Q: The target is an anti-sigma factor antagonist from Thermomonosporaceae.

Target sequence: MTAVDMVVFESDRHTTVLLSGELDRASCPEVRSRLRELVHRPLVLDVSGVEFFDADGLRTLHQCACSCQAKGTALALVGMRPFPARLCRILGLDKHIPMCESTEEALWCLLPRTDDEIRDWLSG

Starting minibinder: MTAEQAVVLLLLVQALLKDNPEDIDKINFYLDKVAKFLGGYTAEEIKNNIDKIHRIVYKKAKKEHFAQ

Predicted complex (target, then binder):
Amino acid sequence: MTAVDMVVFESDRHTTVLLSGELDRASCPEVRSRLRELVHRPLVLDVSGVEFFDADGLRTLHQCACSCQAKGTALALVGMRPFPARLCRILGLDKHIPMCESTEEALWCLLPRTDDEIRDWLSG
Amino acid sequence: MTAEQAVVLLLLVQALLKDNPEDIDKINFYLDKVAKFLGGYTAEEIKNNIDKIHRIVYKKAKKEHFAQ
């Protein structure tokens, strides 16, 4: 039994994963195993439901971002709570993992812009 | 030292124990500071119970963060 739940939503251009519960030494092996299958696509990882991170939990997020980069994709985090976000800033993890305020912001960073999207943006 | 600082030191010790367990001096330096903060534990006791102690200090630090 793990203290973490994962829900995976796949779309044409990206994957979104919702995590909830606790991301720690006990739950991380399952999370890493499942995330390994998803790093071949741009990945939005929603951690708004995660109540506790230990060092293995934070390492799992960093390793996932590195794995995405190695595949030519990227990871973006959404919804990290204020206290663990502060811990990440103290530890410098925010320099290695994009932390976004919303899924919309995350998708803007992760997905390439089309010519039509740029044209619409410029016409305002 | 604050509870938040103790959480940061415990995170660093957990990482060191996994990646660089031979760095005994740094591990013990951090554990001694946490032991002084807690007041009732030795560095060895904290190391041997680090997962449980980390959760206790994390909850205290989180409560203090939101109380300010």

A: Every structure and binding outcome here is a computer prediction, not a measurement.

Q: What does Asp32Glu do in the binder's second helix?

A: Asp32 has no steady contact with the target, and the swap is predicted to leave binding about the same. Glutamate keeps the charge and makes no lasting contact either. The starting design remains the baseline.

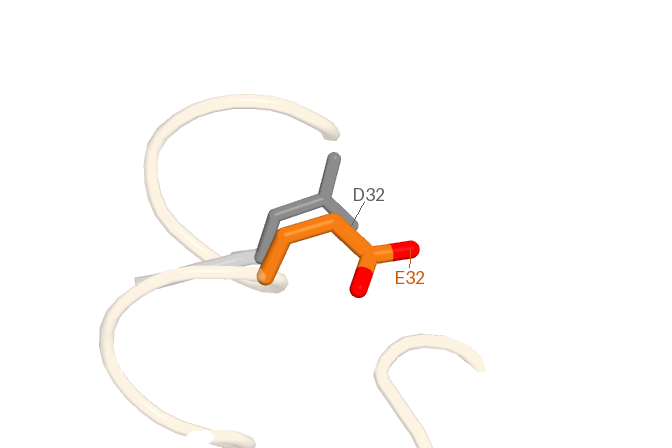
Asp32Glu, with the old side chain gray and the new one orange; target residues, blue elsewhere, are too distant to appear. Dashes in these pictures mark polar contacts in a single prediction; the discussion ignores those that don't recur across predictions.

Q: What about Leu11Gln with Arg55Leu?

A: Leu11, in the first helix, rests against target Asp54, Ala55 and Leu58. Arg55, in the third, forms salt bridges with target Glu22 and Asp24 and touches Phe52. The pair is predicted to weaken binding greatly, and no reliable placement emerges. Lost hydrophobic packing, lost charge pairing or both could be responsible.

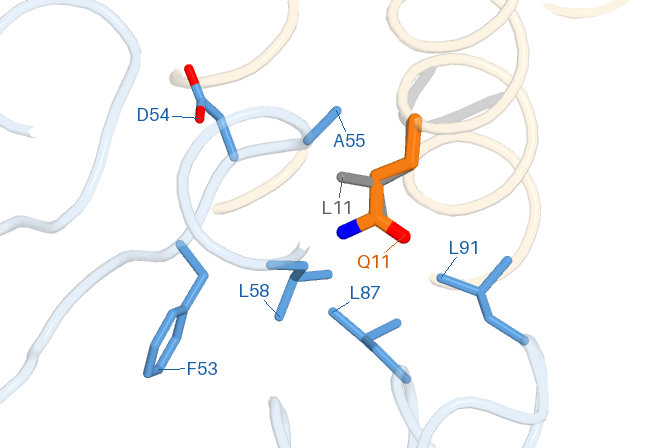
Leu11Gln, overlaid on the baseline's pose near target Asp54, Ala55 and Leu58.

Q: And Glu4Asn alone?

A: Glu4, early in the first helix, lies against target Phe83, Arg86 and Ile90, forming a salt bridge with the arginine. This variant is expected to be a much weaker binder. Its position on the target is uncertain, but the shorter, neutral asparagine probably sacrifices both reach and charge pairing.

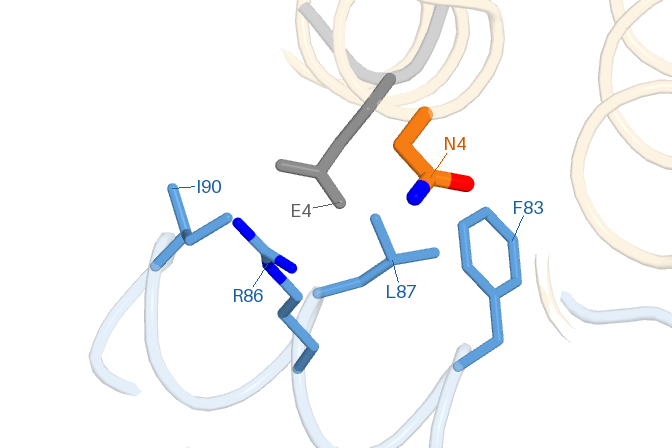
Glu4Asn beside target Phe83, Arg86, Leu87 and Ile90.

Q: How does His65Val fare?

A: His65, late in the third helix, touches target Phe83. The swap is expected neither to help nor to hurt. Valine meets target Phe83 and Arg86, and binder Phe66 picks up target Pro82 and Phe83, yet these extra contacts bring no clear gain. Histidine stays.

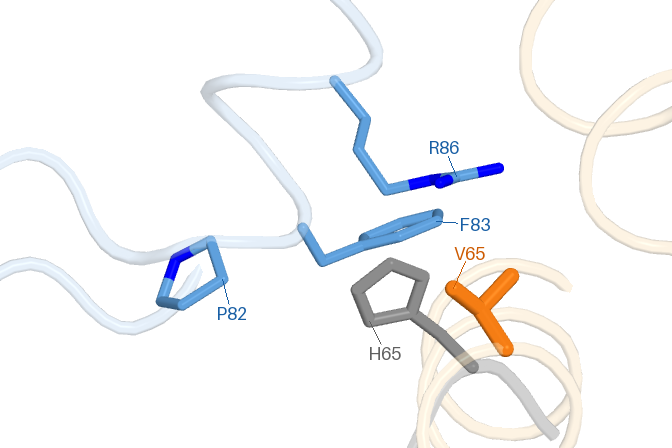
His65Val beside target Pro82, Phe83 and Arg86.

Q: What if Glu4Gln, Leu11Val, Asp51Ile and Ala61Trp come together?

A: Glu4 pairs with target Arg86, and Leu11 sits by target Ala55 and Leu58. In the third helix, Asp51 pairs with target Arg25 near the like-charged Asp54, while Ala61 touches target Phe83. The combination is expected to hurt badly, and it cannot be placed with confidence. Removing salt bridges, shrinking the leucine or crowding in a tryptophan might each contribute.

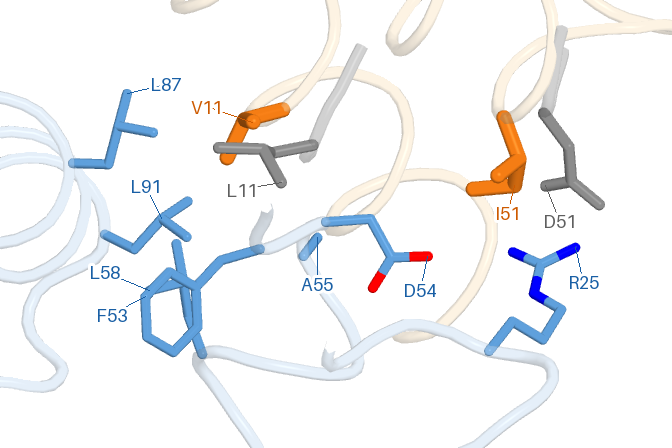
Leu11Val and Asp51Ile, with target residues including Arg25, Asp54 and Leu58.

Q: What happens with His54Leu?

A: Binder His54, in the third helix, lies against target Phe52 and Asp54. Leucine is predicted to strengthen binding, so this variant becomes the baseline. It keeps the same partners, and its nonpolar side chain may suit the phenylalanine ring better. Elsewhere, binder Phe66 gains target Pro82, while binder Leu11 loses target Leu58.

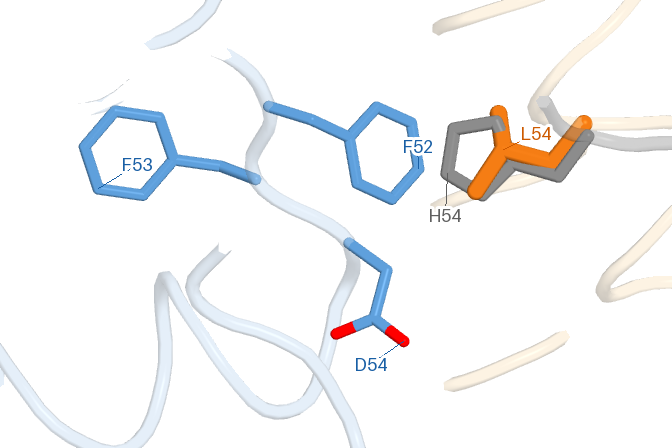
His54Leu beside target Phe52, Phe53 and Asp54.

Q: How about Leu12Phe, Ala15Trp, Lys18Arg and Asp51Glu?

A: Along the first helix, Leu12 touches target Leu91, Ala15 grazes target Ala55 and Arg59, and Lys18 pairs with target Asp56 near Arg59. Asp51 pairs with target Arg25. Together the swaps are predicted to weaken binding.

Phe12 keeps its contact, Trp15 meets target Leu58 and Leu91 and hydrogen-bonds to the Ala55 backbone, and Arg18 retains the salt bridge. Glu51, however, only brushes target Arg25. That lost pairing or the added bulk may outweigh the new contacts.

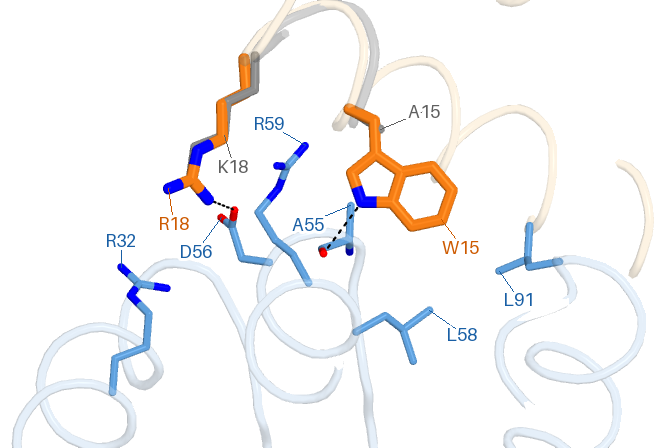
Lys18Arg and Ala15Trp near target Ala55, Asp56, Arg59 and Leu91.

Q: And Lys18Arg with Leu54Tyr?

A: Lys18 pairs with target Asp56, and Leu54 rests on target Phe52 and Asp54. The result is expected to be a stronger binder, and both swaps enter the baseline.

Tyr54 keeps those neighbors, adds target Phe53 and hydrogen-bonds to its backbone. Arg18 holds the salt bridge and leans on target Arg59, despite like charges there and at Arg32. Binder Leu11 also regains target Leu58. A ring bearing a hydroxyl plausibly suits this aromatic loop with its accessible backbone, though either swap could contribute.

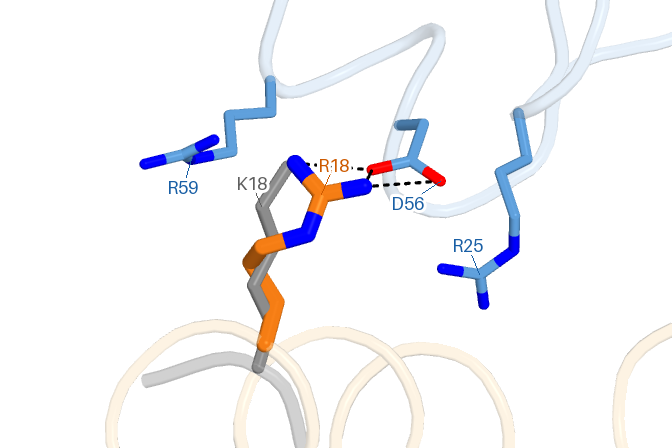
Lys18Arg beside target Arg25, Asp56 and Arg59.

Q: What do Glu4Phe and Arg55Trp do?

A: Glu4 now touches target Ile90 and pairs with Arg86, while Arg55 pairs with target Glu22 and Asp24 beside Phe52. These swaps are expected to hurt. Phe4 spreads across target Phe83, Arg86, Leu87 and Ile90, and Trp55 keeps target Phe52. Aromatic packing apparently cannot repay the lost salt bridges.

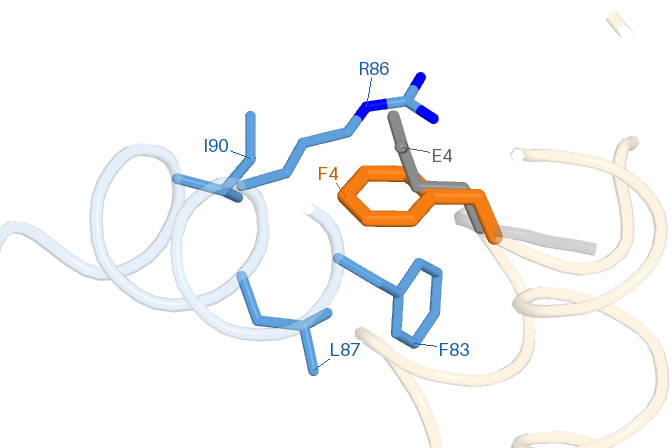
Glu4Phe beside target Phe83, Arg86, Leu87 and Ile90.

Q: What comes of Gln5Glu, Asp25Glu, Phe29Glu and His65Phe?

A: Gln5 in the first helix and Asp25 and Phe29 in the second have no steady target contacts, while His65 touches target Phe83. This set is predicted to strengthen binding and becomes the baseline.

Phe65 nestles against target Pro82, Phe83 and Arg86, and the glutamates form no lasting contacts. Better ring packing is a plausible reason, but the added negative charge could matter too.

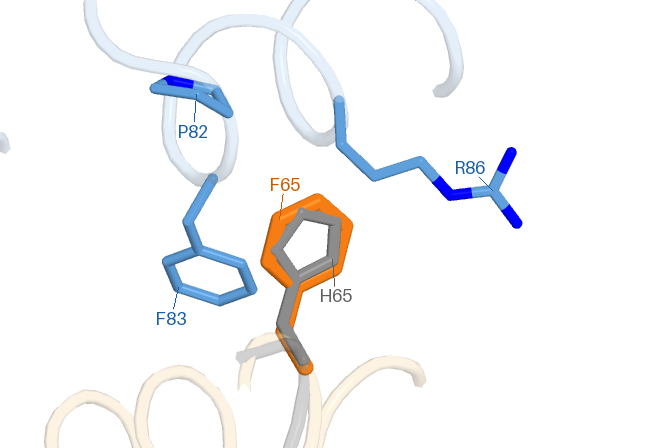
His65Phe beside target Pro82, Phe83 and Arg86.

Q: What about Tyr54Lys with Arg55Tyr?

A: Tyr54 lies along the target loop from Phe52 to Asp54, and Arg55 pairs with target Glu22 and Asp24. The variant is expected to be a far weaker binder. No dependable arrangement is found, possibly because ring packing, a backbone hydrogen bond and the neighboring salt bridges are disturbed at once.

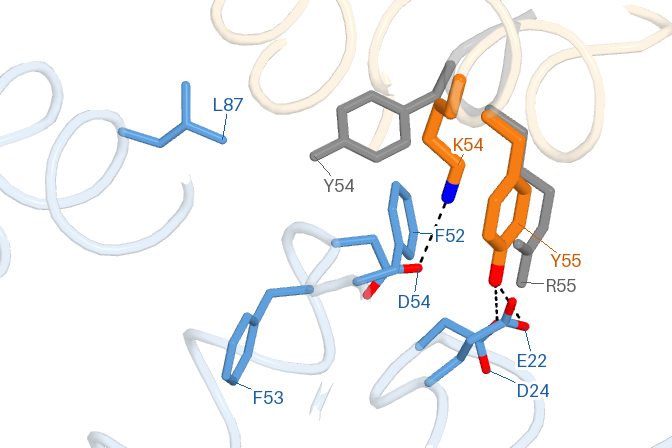
Tyr54Lys and Arg55Tyr near target Glu22, Asp24, Phe52 and Phe53.

Q: And Glu5Lys with Arg18Lys?

A: Glu5 has no steady partner, and Arg18 pairs with target Asp56. Predicted binding is essentially unchanged, so the baseline stands. Lys5 stays free and Lys18 preserves the salt bridge. Either positive residue seems adequate at 18, which suggests, without proving, that Tyr54 drove the gain when it arrived with Arg18.

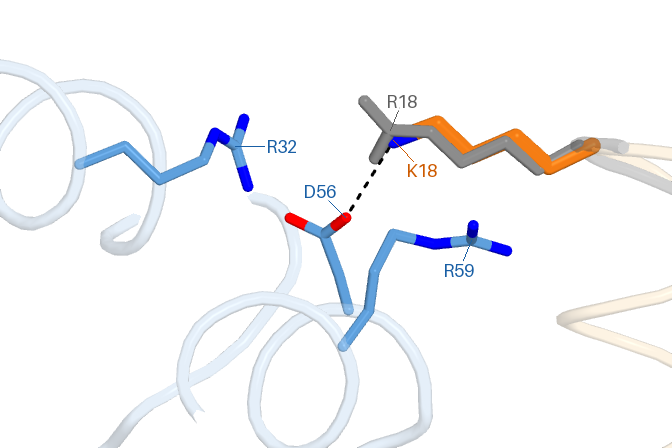
Arg18Lys beside target Arg32, Asp56 and Arg59.

Q: How do Gln14Val, Asp51Glu, Arg55Tyr and Phe65Leu fare?

A: Gln14, in the first helix, hydrogen-bonds to the backbone of target Ala55. Asp51 pairs with target Arg25, Arg55 with target Glu22 and Asp24, and Phe65 covers target Pro82, Phe83 and Arg86. The combination is predicted to weaken binding.

Glu51 keeps its salt bridge and Leu65 its neighbors, but Val14 loses the hydrogen bond and Tyr55 retains only target Phe52. Binder Arg18 also loses its bridge to target Asp56. These polar losses are likely causes, though no single swap can be blamed.

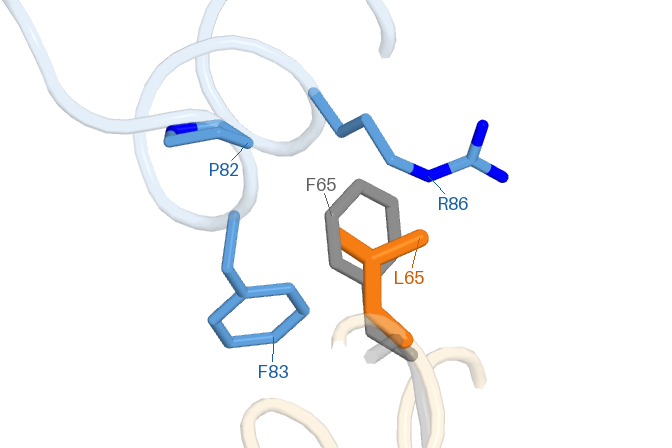
Phe65Leu beside target Pro82, Phe83 and Arg86.

Q: What does Glu4Trp do by itself?

A: Glu4 touches target Ile90 and pairs with Arg86. Tryptophan is expected to hurt. It adds target Phe83 and Leu87 but cannot form the salt bridge, and other contacts shift, with binder Val7 losing target Leu87. Charge seems more valuable here than extra hydrophobic surface.

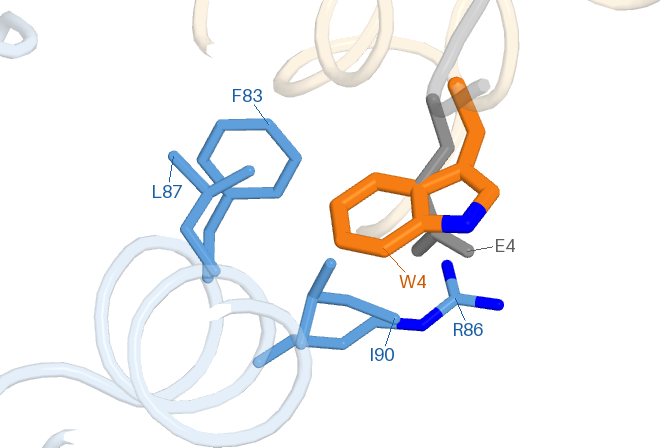
Glu4Trp beside target Phe83, Arg86, Leu87 and Ile90.

Q: And Glu4Ala with Arg18Tyr?

A: The old residues pair with target Arg86 and Asp56, respectively. Replacing them is predicted to weaken binding. Ala4 only skims target Phe83 and Leu87, while Tyr18 rests against target Arg25 and Asp56. Neither offers a complementary charge, which probably explains the decline.

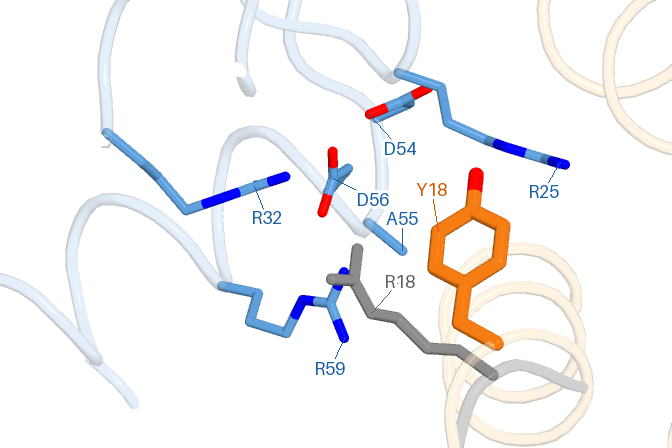
Arg18Tyr near target Arg25, Asp56 and Arg59.

Q: What about Arg55Phe with Lys62Phe?

A: Arg55 pairs with target Glu22 and Asp24 beside Phe52, and Lys62, farther along the third helix, touches target Phe83. This variant is expected to be a weaker binder. Each new ring keeps its target phenylalanine contact, so the missing salt bridges are the likeliest cause, although the swap at 62 may contribute.

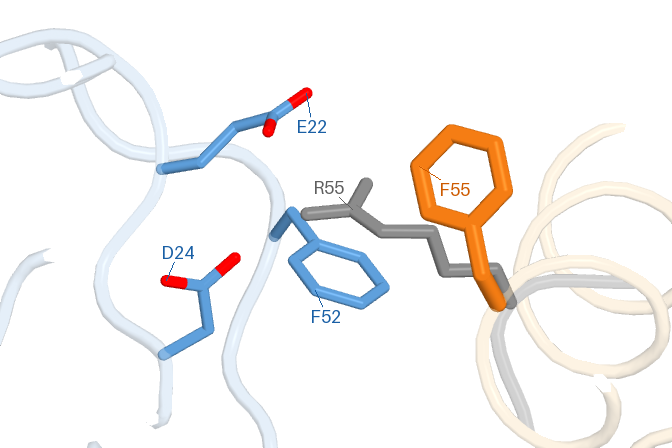
Arg55Phe beside target Glu22, Asp24 and Phe52.

Q: Which design comes out best overall?

A: It is the baseline carrying Gln5Glu, Lys18Arg, Asp25Glu, Phe29Glu, His54Tyr and His65Phe, which is expected to be a much stronger binder than the start and has a confidently modelled interface.

Final sequence: MTAEEAVVLLLLVQALLRDNPEDIEKINEYLDKVAKFLGGYTAEEIKNNIDKIYRIVYKKAKKEFFAQ

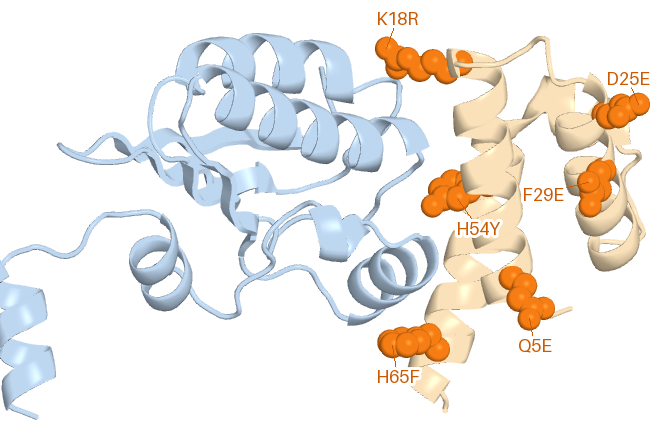
The final complex, with the target pale blue, the binder pale orange and side chains changed from the start as orange spheres.

Q: What does this target want from a binder?

A: The predictions favor hydrophobic packing bordered by matched charges. On the binder, that means glutamate at 4 for target Arg86, arginine at 55 for target Glu22 and Asp24, and arginine or lysine at 18 for target Asp56. Binder Asp19 and Asp51 meet target Arg59 and Arg25, respectively.

Tyrosine is favored at 54, against the target's Phe52 loop, and the best design has phenylalanine at 65 by target Phe83, although both arrive alongside other swaps. Binder Val7, Val8, Leu11, Tyr58 and Ala61 supply further packing and Gln14 a hydrogen bond to the target backbone, but none is tested alone.

The predictions argue against trading salt bridges for neutral or aromatic side chains, especially at binder positions 4 and 55, even when the replacement touches more of the target.